Biochemist: The target is a MORN repeat protein from Leptospira: MAYENGDRFDGEFFEDIKHGSGIYHYSNGDVFEGEYQFGYKEGPGVYRYANGDQYIGSYSKGKRQGLGKYIYFDGLILDGYWENNHLQGNAKIVNAKGSLVLEGTWKDSRWIGIAPTSSSTNTVEIPNP

The starting antibody Fv, with its heavy chain (HC) and light chain (LC) each numbered sequentially, is: VH: EVQLQESGPSLVKPSQTLSLTCSVTGDSSSEPFWSWIRKFPGNKLEYMGYIRTSGSTFYHPSLKSRISITRDTSKNQYYLQLNSVTTEDTATYYCASSYMDVWGAGTTVTVSS VL: DIVLTQSPATLSVTPGDSVSLSCRASQSVSFLLHWYQQKSHESPRLLIKYAFVLESGIPSRFSGSGSGTDFTLSINSVETEDFGMYFCQQSLTPPRTFGGGTKLEIK

This is the structural model for those sequences.
């Protein structure tokens, strides 16, 4: 199904609503592959960014929810818990070689770690699909 | 640990193709891709592109029409070709690991008549 | 392309001085900003990764800070071996880009 904004959906429908497995192609080059319920992303999915990044994890009502991994194009993995599209709580950053780079606490996709330094809050720039 | 060494000609004439080899030794099996970078006179660094172990590539948009990065996995070698060079392509060329924590020694290429 | 602007272009100091080098990004690069040193006739050397993580084997007088668009490399008590070029580099989005560099030189 092709949309007016240039997006395209290839997948299952129930009564003309996205329901079941599908692949959503965004006009910006991003791709989502996973499960839908009643038009919303629900359950396991993979979101591939046009820049080569990806998210592998669960969705609830169209939002990233539960355990998930954000994988940068160079293989760096941000492994943590997601709530309403935002990384929350403890998360690990591991490189493709298996080495732990950083572990800390996140709130609303911002690393809050140990005591703040000159505005050194780290933000994960993960656009909502 | 991984080690990198660039090799190729030190002098290339304008309009010719620059061809360089990156030879990789040591434990390289965990690297997602290999990069080419060059440094111009005046200390400007340019990231040229990368090649994944799968063979897929990414090229700097300004080089896309002229650059080719290829590989031979059996030799653990990665190749840079830059077509239609001009004097503005005179630089020191480096290959680097995925996280750019390991660099080759560099090879200086002069483009001159 | 994400443009990284380094300042100052040249910094003249006496050994023992403490200095700060600035890198500003044209758009957010999150924490995916790295610092390299390059001495004459040498390859670049990674100093700081992910804005503030010191690379193994790098002296503790080097530190990094910042996120988003504004980043700082600090050298506490510059030593004679620290003179050379310093570059920032972002790895958020291909192509990876470098700053124009800061030359740290003896006064």

Structural biologist: Every structure and every effect on binding here comes from computation, not experiment.

Biochemist: If the starting design, our first baseline, acquires HC Tyr99Phe + LC Ser30Asn, which way does binding move?

Structural biologist: Sharply downward, the prediction says. In the baseline, HC Tyr99 in CDR-H3 hydrogen-bonds to the backbone of target Asp74 and Ala96 and rests against Asp74, Asn95 and Lys97. LC Ser30 in CDR-L1 bonds to the backbone of target Thr123 and touches Glu125. Losing the tyrosine hydroxyl may be costly, but the variant has no reliable pose, and either swap could be responsible.

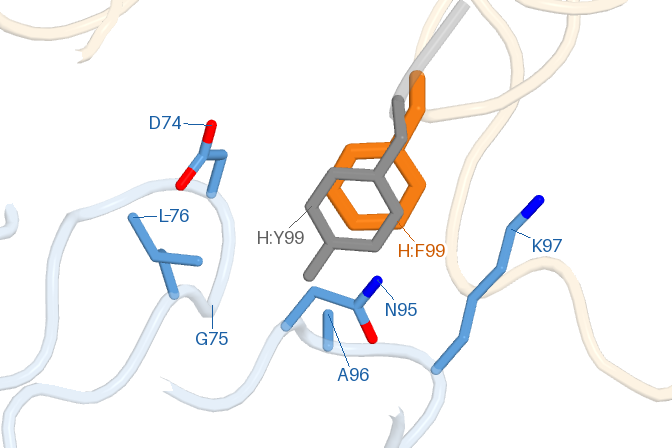
HC Tyr99Phe is shown near target Asp74, Ala96 and Lys97, with the old side chain gray, the new one orange and target residues blue. In every panel, a dashed line is a polar contact in that particular model; only those that persist from model to model count as bonds in the text.

Biochemist: How does LC Tyr50Phe + LC Ser91Asp bind compared with the baseline?

Structural biologist: Far more weakly, as modelled. LC Tyr50 in CDR-L2 lies against target Leu76 and Val101, while LC Ser91 in CDR-L3 grazes target Phe73. A new negative charge beside that ring could be unfavorable, though the variant can't be placed well enough to tell.

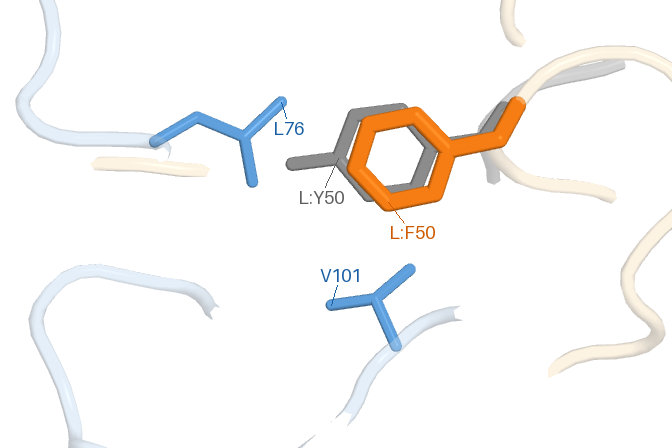
LC Tyr50Phe is shown with target Leu76 and Val101.

Biochemist: Would HC Ser30Thr + HC Tyr99Phe change the grip on the target?

Structural biologist: Yes, the predicted grip loosens greatly. HC Ser30 in CDR-H1 originally touches target Lys97, and the new contacts are uncertain. Both variants carrying HC Phe99 fare badly, which suggests the hydroxyl matters, although neither isolates it.

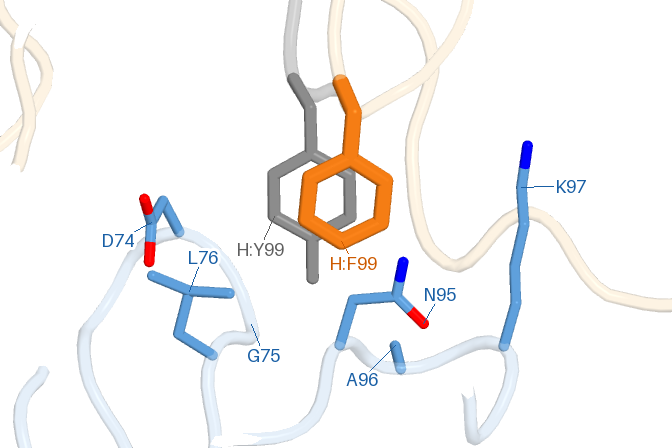
HC Tyr99Phe is shown with target Asp74, Asn95, Ala96 and Lys97.

Biochemist: How does predicted affinity change with LC Tyr50Ala?

Structural biologist: Predicted affinity falls. No dependable pose emerges, but a methyl group presumably can't cover the hydrophobic target residues Leu76 and Val101 as the ring does.

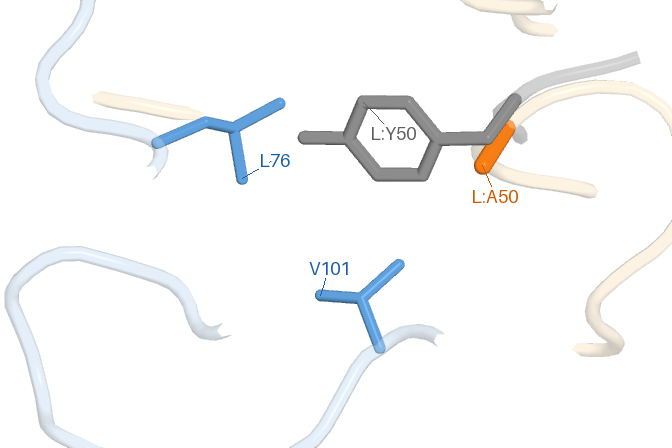
LC Tyr50Ala is shown with target Leu76 and Val101.

Biochemist: What's the likely effect of HC Tyr50Phe + LC Phe31Trp?

Structural biologist: A large loss in computed binding. HC Tyr50 in CDR-H2 meets target Phe73, and LC Phe31 in CDR-L1 nestles against target Ile93 and Val124. Tryptophan may be too bulky, or the missing hydroxyl may matter. Without a trustworthy structure, the cause stays open.

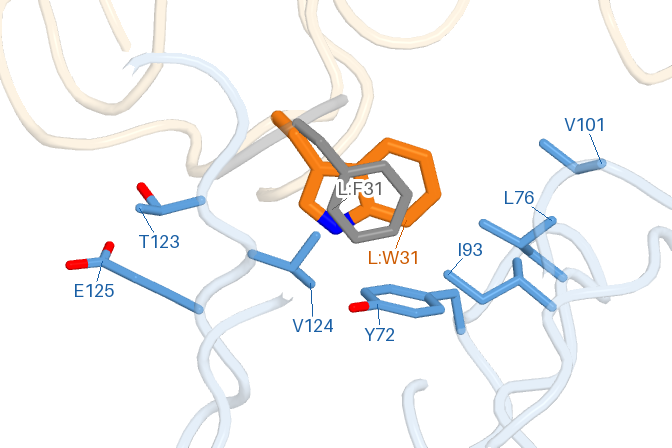
LC Phe31Trp is shown with target Tyr72, Leu76, Ile93 and Val124.

Biochemist: Suppose the baseline acquires HC Arg52Gly + LC Phe31Asp. Where does binding go?

Structural biologist: Steeply downward, by prediction. Glycine removes the CDR-H2 side chain that hydrogen-bonds to the backbone of target Phe73, and aspartate puts a charge where a ring meets target Ile93 and Val124. Either could hurt, and the resulting arrangement is unresolved.

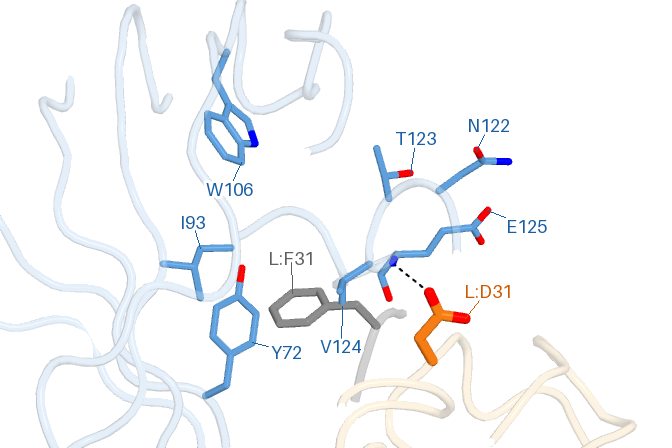
LC Phe31Asp is shown with target Tyr72, Ile93 and Val124.

Biochemist: How does HC Tyr99Thr + HC Asp101Ser compare with the baseline?

Structural biologist: It is expected to bind much more weakly. HC Asp101 in CDR-H3 forms a salt bridge with target Lys97, which neutral serine can't make, and threonine is probably too short to reach all of the tyrosine's partners. That is inference from the old contacts, since the variant's own pose is unreliable.

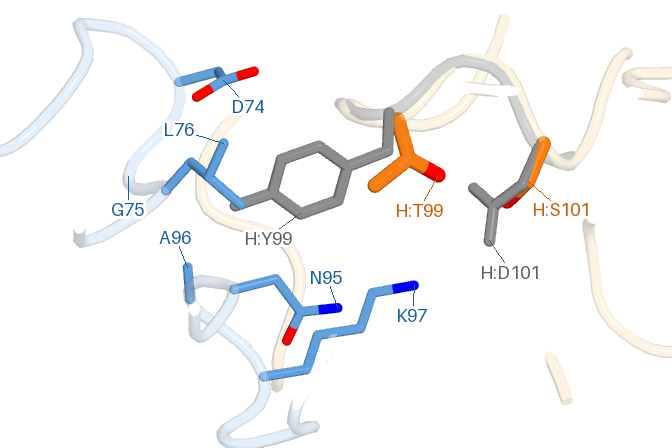
HC Tyr99Thr + HC Asp101Ser is laid onto the baseline's pose, near target Asp74, Ala96 and Lys97.

Biochemist: Would HC Tyr50Ser alter the grip?

Structural biologist: Yes, the modelled grip loosens. The tyrosine leans on target Phe73, whereas serine makes no lasting contact. Elsewhere, HC Phe58 picks up target Phe73, LC Phe31 reaches target Leu76, and LC Ser91 hydrogen-bonds to target Asp74. However, LC Phe52 loses target Trp111, and LC Arg96 loses its salt bridge to target Asp74. The new contacts apparently don't make up for the old.

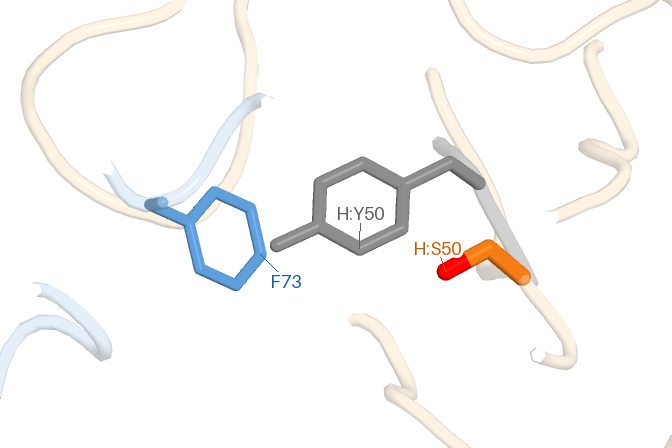
HC Tyr50Ser is shown with target Phe73.

Biochemist: What happens to predicted affinity with HC Ser30Tyr?

Structural biologist: Predicted affinity holds about steady. Serine and tyrosine both touch target Lys97, so the larger side chain seems to fit without adding much. The baseline keeps serine.

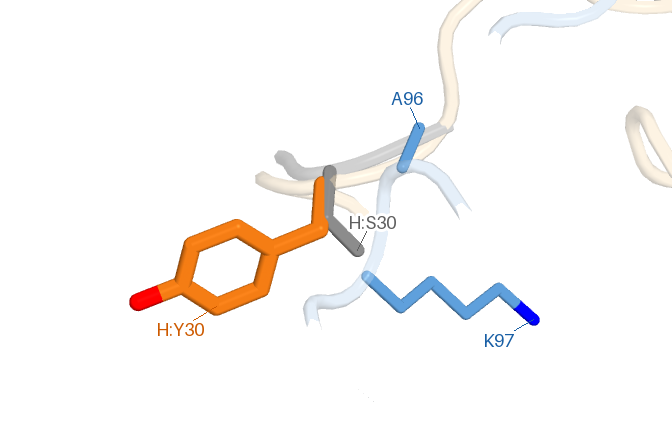
HC Ser30Tyr is shown with target Ala96 and Lys97.

Biochemist: What's the likely effect of HC Ser54Asp + HC Ser98Thr?

Structural biologist: A gain in predicted binding, so this variant becomes the baseline. HC position 54 in CDR-H2 has no stable target contact before or after. HC Thr98 in CDR-H3 just brushes target Asp74, where serine has no steady contact. LC Phe31 also gains target Leu76, and the framework residue LC Ser67 gains target Thr123. The pair may subtly improve how the antibody sits, but neither swap can take the credit alone.

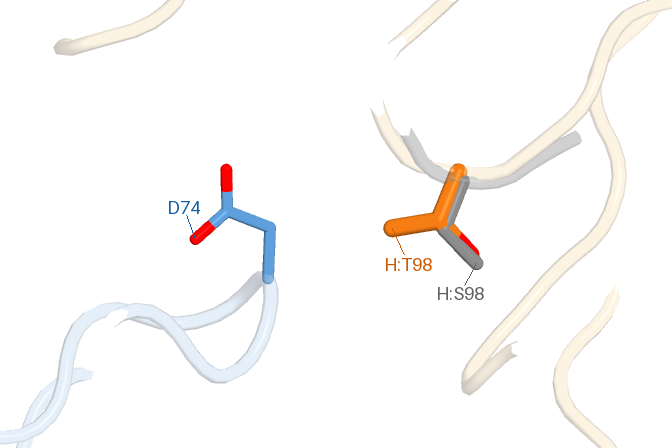
HC Ser98Thr is shown with target Asp74.

Biochemist: If that baseline acquires HC Phe33Val + LC Leu32Phe, which way does binding move?

Structural biologist: Far downward, as computed. HC Phe33 in CDR-H1 contacts target Phe73 and Asp74, but valine keeps only Asp74. LC Leu32 in CDR-L1 touches target Tyr72, and phenylalanine adds Leu76. Meanwhile LC Phe31 loses target Leu76, and HC Tyr99 loses target Lys97. Uncovering target Phe73 may be costly, and the new ring may merely displace its neighbor, but the effects can't be separated.

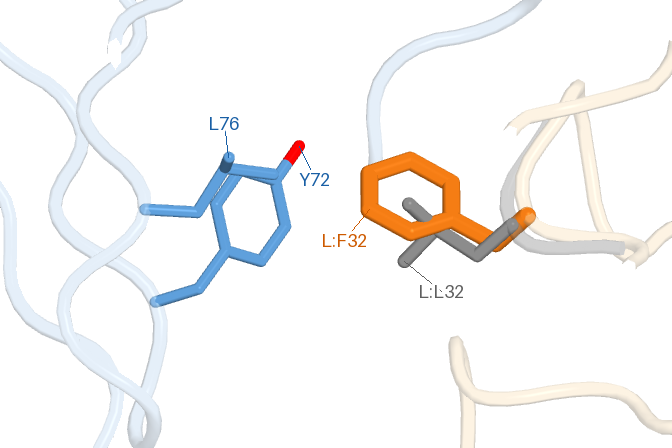
LC Leu32Phe is shown with target Tyr72 and Leu76.

Biochemist: How does LC Tyr50Gln bind relative to the baseline?

Structural biologist: Much more weakly, according to the prediction. Glutamine keeps target Val101 but gives up Leu76, and the pose shifts. HC Arg52 moves its backbone hydrogen bond from target Phe73 to target Gly52, HC Tyr99 moves one from target Asp74 to Gly75, and HC Tyr50 gains one to target Phe73. HC Glu31 also stops resting against target Lys97. Together with the alanine result, this suggests LC position 50 needs a broad hydrophobic face.

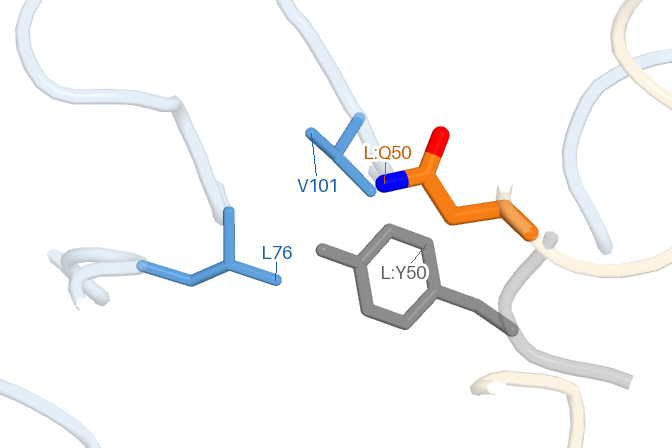
LC Tyr50Gln is shown with target Leu76 and Val101.

Biochemist: Would HC Met100Phe change the grip?

Structural biologist: No, the expected grip stays about the same. Neither residue at this CDR-H3 position steadily touches the target, which may explain the tolerance, although LC Ser67 loses its contact with target Thr123. Methionine stays.

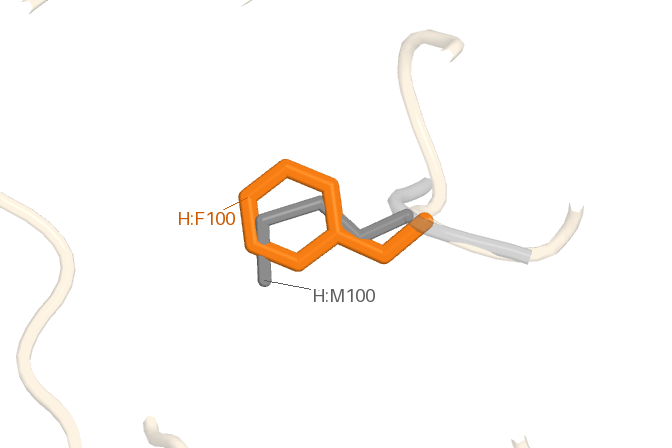
HC Met100Phe is shown, with no target residue close enough to draw.

Biochemist: How does predicted affinity respond to LC Pro95Leu?

Structural biologist: Predicted affinity rises, and the swap joins the baseline. Neither proline nor leucine at this CDR-L3 position makes a lasting target contact. HC Thr98 now settles against target Asp74, while LC Arg96 loses its salt bridge to that residue. Replacing a rigid proline may let the loop adjust, but the contacts don't clearly explain the gain.

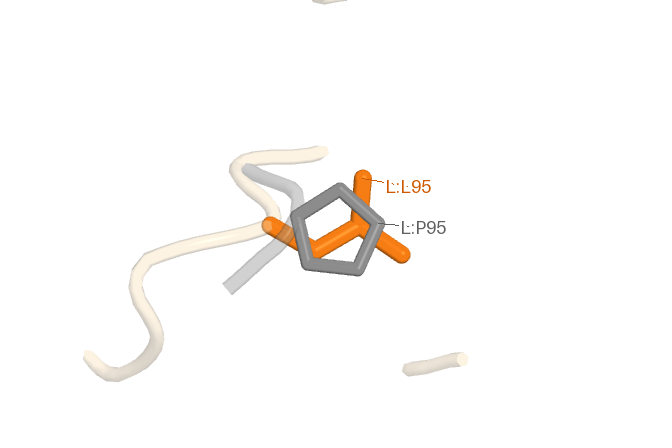
LC Pro95Leu is shown, with no target residue near enough to include.

Biochemist: Which design comes out best overall?

Structural biologist: The one carrying HC Ser54Asp + HC Ser98Thr + LC Pro95Leu. It is predicted to bind far better than the start, with a confidently modelled interface: VH: EVQLQESGPSLVKPSQTLSLTCSVTGDSSSEPFWSWIRKFPGNKLEYMGYIRTDGSTFYHPSLKSRISITRDTSKNQYYLQLNSVTTEDTATYYCASTYMDVWGAGTTVTVSS VL: DIVLTQSPATLSVTPGDSVSLSCRASQSVSFLLHWYQQKSHESPRLLIKYAFVLESGIPSRFSGSGSGTDFTLSINSVETEDFGMYFCQQSLTPLRTFGGGTKLEIK

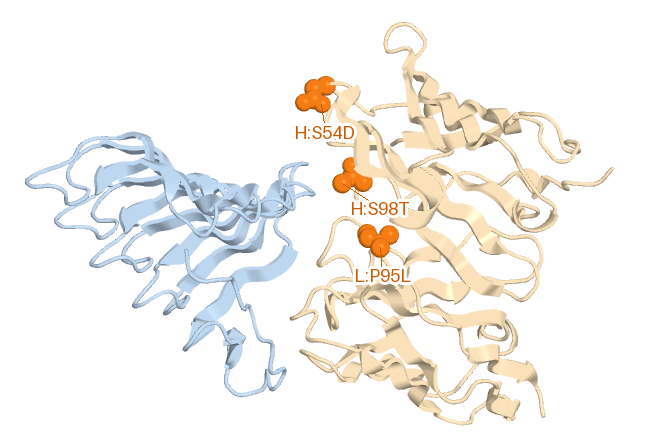
The whole final complex is shown with the target pale blue, the binder pale orange and the side chains that differ from the start as orange spheres.

Biochemist: So what does this target want from a binder?

Structural biologist: The predictions favor aromatic side chains over its hydrophobic patches. Single swaps make the clearest case for LC Tyr50 on target Leu76 and Val101, and for HC Tyr50 on target Phe73. Paired swaps give less direct support to HC Phe33 on target Phe73 and Asp74, and to LC Phe31 on target Leu76, Ile93 and Val124.

They also favor keeping the polar contacts: hydrogen bonds from HC Tyr99 and HC Arg52 to the target backbone, and salt bridges from the acidic HC Glu31 and HC Asp101 to target Lys97, though no variant isolates these.

The changes to avoid are those that trade contact rings for small or polar side chains, and even aromatic replacements fare poorly in the pairs tried. The predicted gains come from positions with little or no initial target contact, so the favored design keeps the central rings and adds aspartate at HC 54, threonine at HC 98 and leucine at LC 95.